Engineer: The target is a DUF4402 domain-containing protein from Cytophagales, possibly just one domain of it. Where does our 94-residue minibinder sit?

Target: MVLFGLKAPAQAQVQVYVEHQANFGSFVVGYGGGSILITEEEERIAEGEVFLMNPGAEVQPVVFGIEATLGALVHLQLGPDVQIKGNNGGEATVRMLYPSFGTSFVSTAAPPARNYISIPTLLIMNGAMKSIPGNYAGSLSITVIEE

Starting binder: MRMRLERRGGLVALELELPRPGRRRARVFLFVYDGEALAYAWDVSEEEREEDVEFVRENEEEIAEALREAAEVDEEEARELVEELAEGILELFR

Analyst: Its sheet meets target residues Val28 to Gly32 and Ala46 to Asn54, a mix of strands and loops, with Lys130 nearby. All structures and outcomes here are computed, not measured, and may be mistaken.

Engineer: What do the binder mutations Leu38 to Glu and Ala41 to Val, both in strand 4, do?

Analyst: The variant ranks worse than the start. Glu38 trades packing on target Tyr31 for a salt bridge with Lys130, and Val41 loses alanine's contact with Met53. An exposed charge pair may not repay the lost packing.

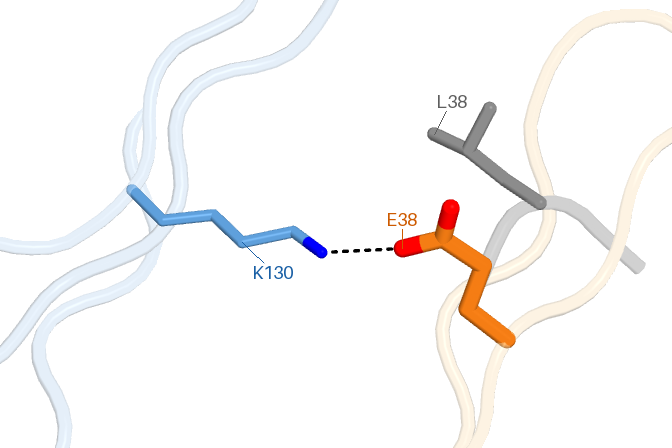
Leu38 to Glu by target Lys130, with the old binder overlaid on the new pose; old side chains are gray, new ones orange and target residues blue. Here and below, any dashes link polar atoms that lie close in one sampled model; the text follows the consensus of the predictions, so the two can differ.

Engineer: And Leu11 to Ile in strand 2, with Ala41 to Ser?

Analyst: That ranks far worse. Leu11 lay against target Glu49 and Ala41 against Met53, but the variant has no reliable placement. Isoleucine's earlier branching or serine's polarity could be responsible.

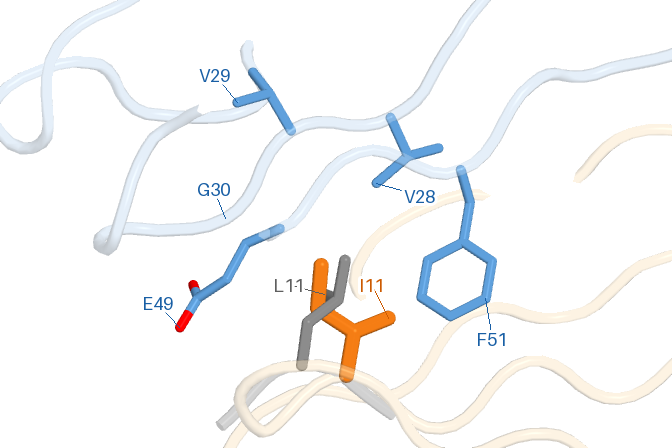
Leu11 to Ile near target Val28, Glu49 and Phe51.

Engineer: What about Leu11 to Val with Leu38 to Thr?

Analyst: The pair is predicted to weaken binding greatly, and the docking is uncertain. Both replacements are shorter than leucine, so they may fall short of target Glu49 and Tyr31.

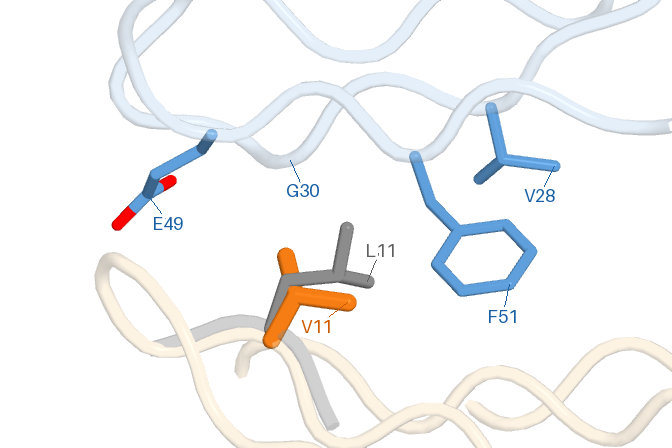
Leu11 to Val, overlaid on the earlier pose, near target Val28, Glu49 and Phe51.

Engineer: How does Ala13 to Gly in strand 2 fare, with Phe29 to Tyr in strand 3?

Analyst: It is superior by the score and becomes the best design so far. Tyr29 keeps the ring packing on target Phe51 and Met53 and adds a hydrogen bond to Asn54's backbone, plausibly through its hydroxyl. Gly13 only grazes Phe51, while binder Arg4 now reaches Phe51 and Leu52's backbone. A few other contacts drop out, and the two mutations' effects can't be separated.

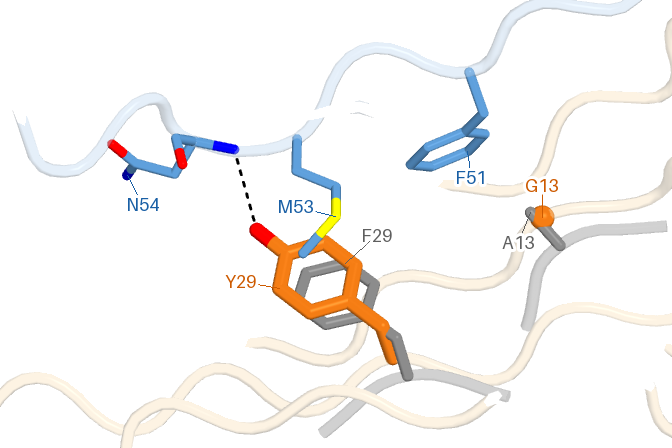
Phe29 to Tyr and Ala13 to Gly beside target Phe51, Met53 and Asn54.

Engineer: From there, Arg4 to Leu in strand 1 and Arg27 to Pro in strand 3?

Analyst: They are predicted to be very harmful. Arg4 engaged target Phe51 and Leu52, and Arg27 touched Asn54; now no dependable complex emerges. Leucine has no side-chain hydrogen-bond donor, and proline may disrupt the strand.

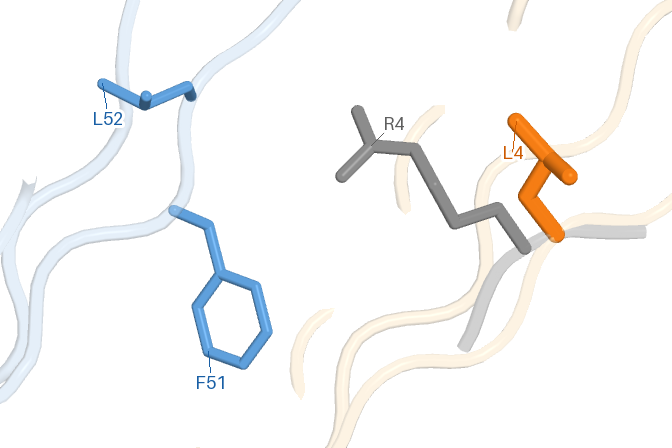
Arg4 to Leu near target Phe51 and Leu52.

Engineer: Suppose Gly13 goes back to Ala, with Tyr33 to Asn in strand 3.

Analyst: The result is inferior by the score. Ala13 regains target Phe51, but where Tyr33 spanned Gly30, Tyr31 and Glu49, Asn33 reaches only Tyr31, bonding to its backbone. Losing the broad ring and its hydrogen bond to Glu49 is a plausible cost.

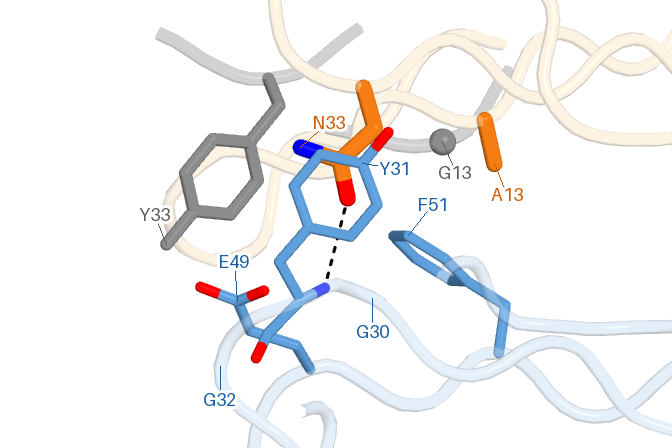
Tyr33 to Asn and Gly13 to Ala by target Tyr31, Glu49 and Phe51.

Engineer: What happens with Glu6 to Tyr and Arg8 to Ile, in strand 1?

Analyst: Predicted binding weakens sharply, with no trustworthy pose. Glu6 rested on target Phe51, while Arg8 lay along Glu49 and bonded to Val50's backbone. Isoleucine may be too short and nonpolar for that edge, or tyrosine too bulky.

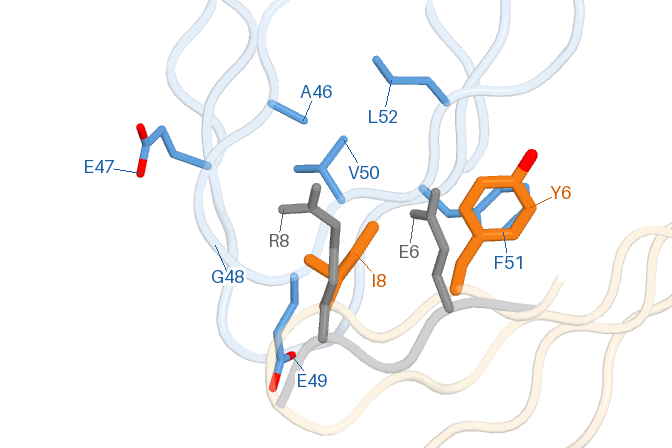
Arg8 to Ile and Glu6 to Tyr, overlaid on the earlier pose, along target Ala46 to Leu52.

Engineer: And Tyr40 to Lys in strand 4, with Arg68 to Ala in helix 1?

Analyst: This variant ranks better and is now the best design so far. Neither position touches the target consistently before or after, so the contacts don't explain the gain.

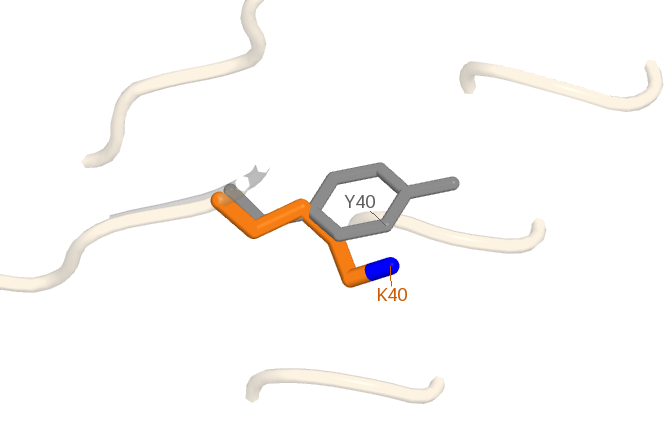
Tyr40 to Lys, with no target residue close enough to draw.

Engineer: What if Tyr29 and Tyr33 both become Ile?

Analyst: It ranks far worse and can't be placed with confidence. The rings covered target Phe51, Met53 and Tyr31, and the tyrosines bonded to Asn54, Gly32 and Glu49. Isoleucine offers neither a flat face nor a hydroxyl, so greasiness alone seems insufficient.

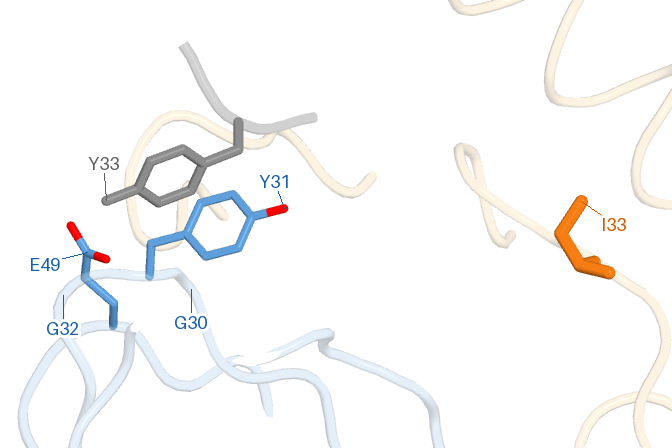
Tyr33 to Ile, overlaid on the earlier pose, by target Gly30 to Gly32 and Glu49.

Engineer: How about Glu15 to Val in strand 2, with Leu38 to Phe?

Analyst: By the score, that is far inferior. Val15 packs on target Phe51, which glutamate only brushed, and Phe38 leaves Tyr31 for Val28 and Lys130. Binder Arg4 loses Phe51 and Leu52, so the new packing may displace more useful contacts.

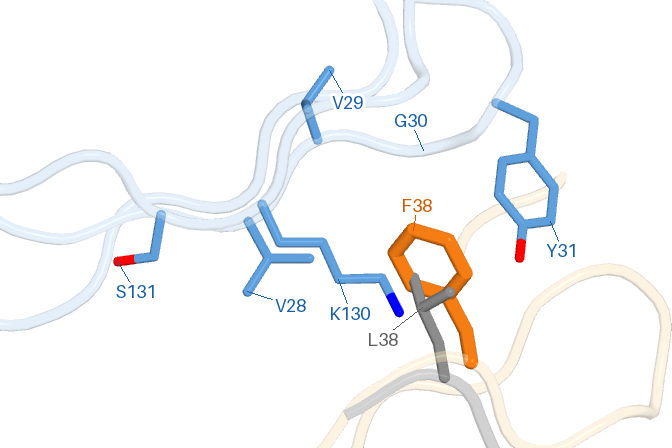
Leu38 to Phe near target Val28, Tyr31 and Lys130.

Engineer: Leu11 to Gln with Tyr29 to Asp?

Analyst: The prediction is that they are severely harmful, and no clear pose forms. Leu11 nestled against target Val28, Glu49 and Val50, and Tyr29 against Phe51 and Met53. Polar groups would probably pay to shed water on these largely nonpolar surfaces.

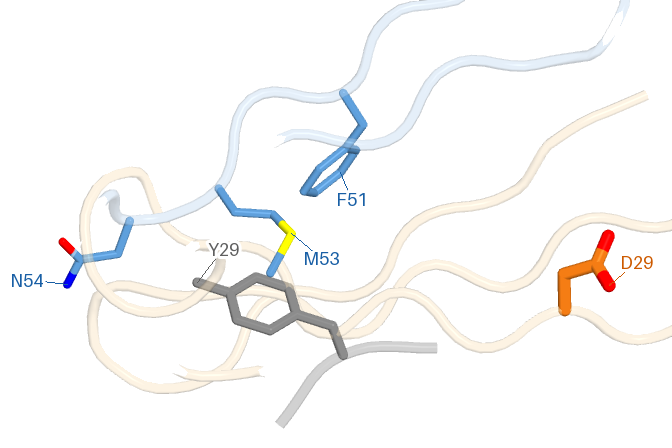
Tyr29 to Asp, overlaid on the earlier pose, by target Phe51, Met53 and Asn54.

Engineer: What about Arg8 to His with Ala41 to Val?

Analyst: It ranks about the same, so the best design so far stands. His8 preserves arginine's contact with target Glu49 and its bond to Val50's backbone. Val41 touches Met53, as Ala41 does in this background. Similar contacts fit the similar outcome.

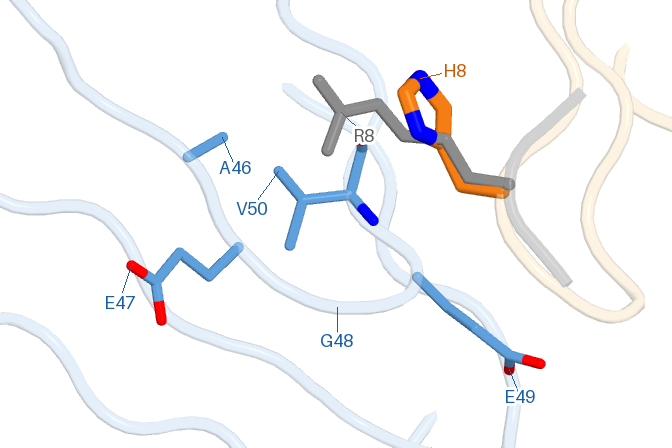
Arg8 to His along target Ala46 to Val50.

Engineer: And Glu6 to Val, with Gly10 to Ser in the loop after strand 1?

Analyst: Together they are predicted to weaken binding substantially. Val6 still meets target Phe51, and Ser10 adds hydrogen bonds to Tyr31 and Glu49. But the binder shifts, Arg4 loses its contacts and Leu11 leaves Glu49, which may outweigh the new bonds.

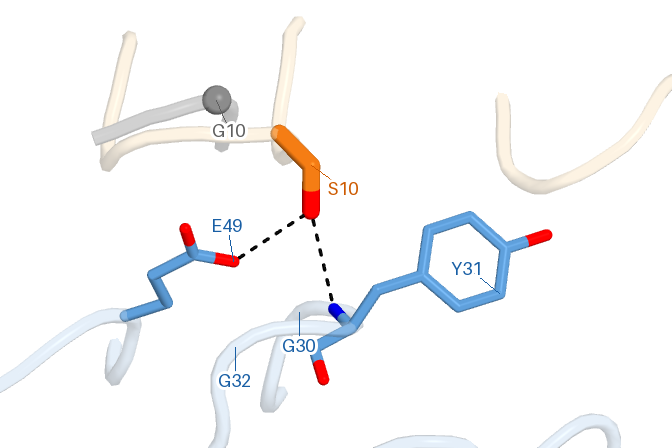
Gly10 to Ser near target Tyr31 and Glu49.

Engineer: What of Gly10 to Arg with Arg27 to Tyr?

Analyst: They are predicted to be helpful, giving a new best design so far. Arg10 keeps glycine's backbone hydrogen bond to target Glu49, and Tyr27 packs on Asn54, which Arg27 now only skimmed. The ring may add useful coverage, though neither mutation is isolated.

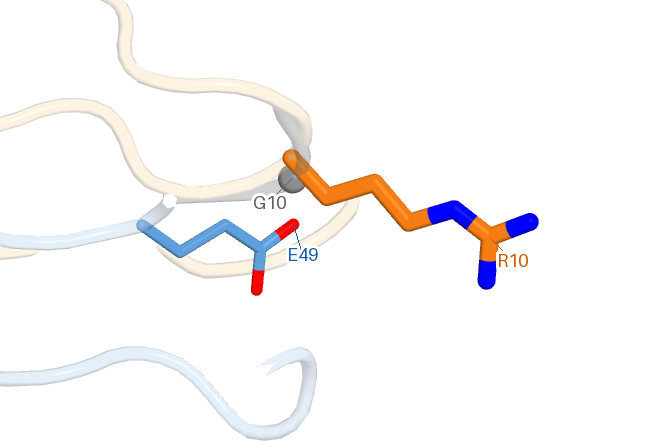
Gly10 to Arg beside target Glu49.

Engineer: On that design, Leu11 to Ala and Tyr27 to Thr?

Analyst: The variant ranks much worse. Ala11 keeps target Glu49 and picks up Phe51, but gives up Val28, Gly30 and Val50, while Thr27 loses Asn54. The pose moves, perhaps because the smaller side chains leave gaps.

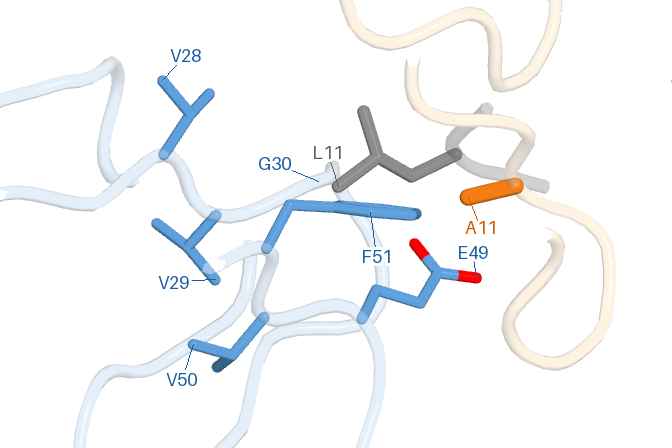
Leu11 to Ala among target Val28, Gly30, Glu49, Val50 and Phe51.

Engineer: What about Arg4 to Tyr with Tyr29 to Phe?

Analyst: This is far inferior by the score, with no convincing pose. Phe29 lacks the hydroxyl that likely bonded to target Asn54, and Tyr4 may not reproduce arginine's bond to Leu52. The starting design docked with Phe29, so that alone seems an incomplete explanation.

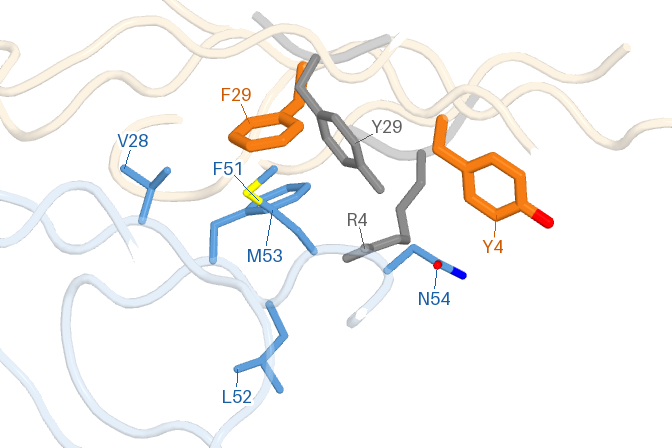
Tyr29 to Phe and Arg4 to Tyr, overlaid on the earlier pose, near target Phe51 to Asn54.

Engineer: And Arg8 to Glu with Glu15 to Asp?

Analyst: They are predicted to do great harm, leaving the placement unresolved. Arg8 bonded to target Ala46's backbone and lay on Glu49, so an acid here may be repelled. Glu15 had only glancing contacts with Phe51, Met53 and Asn54, but its shortening could contribute.

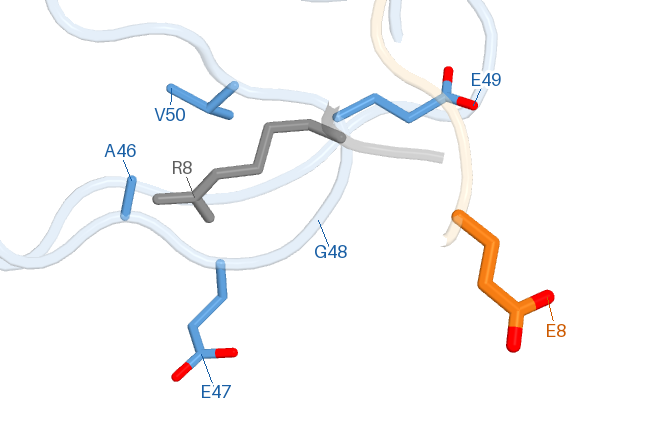
Arg8 to Glu, overlaid on the earlier pose, near target Ala46, Glu47 and Glu49.

Engineer: Which design is best overall?

Analyst: The one carrying Gly10 to Arg, Ala13 to Gly, Arg27 to Tyr, Phe29 to Tyr, Tyr40 to Lys and Arg68 to Ala. It ranks far better than the start, with a confidently predicted interface.

Final binder: MRMRLERRGRLVGLELELPRPGRRRAYVYLFVYDGEALAKAWDVSEEEREEDVEFVRENEEEIAEALAEAAEVDEEEARELVEELAEGILELFR

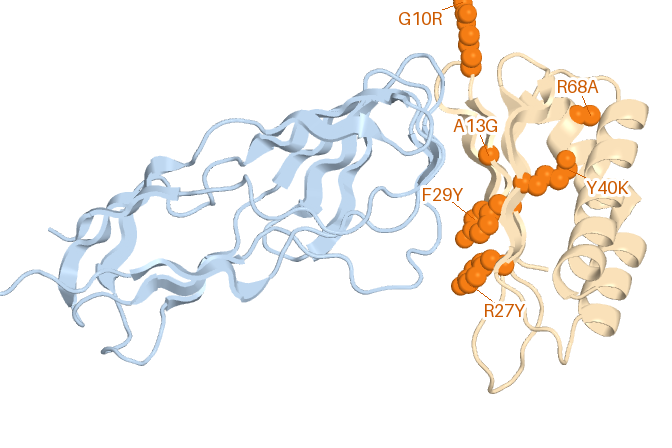
The final complex, with the target pale blue, the binder pale orange and side chains that differ from the start as orange spheres.

Engineer: So what does this target want from a binder?

Analyst: The predictions favor aromatic residues along binder strand 3: Tyr27 on target Asn54, Tyr29 and the unchanged Phe31 over Phe51 and Met53, and Tyr33 across Tyr31 and Glu49. They favor leucine at binder position 11, against target Val28 and Val50, and at 38, against Tyr31. Hydrogen bonds to the target's backbone come from binder Arg4 and from Arg8, where histidine also appears tolerated. Binder Glu6 rests on Phe51, and the backbone at position 10 bonds to Glu49.

Since the mutations come in pairs, these preferences are inferences. They argue against shrinking Leu11 or making it polar, removing the rings at 29 and 33, placing an acid at 8, or adding contacts at the expense of those Arg4 makes.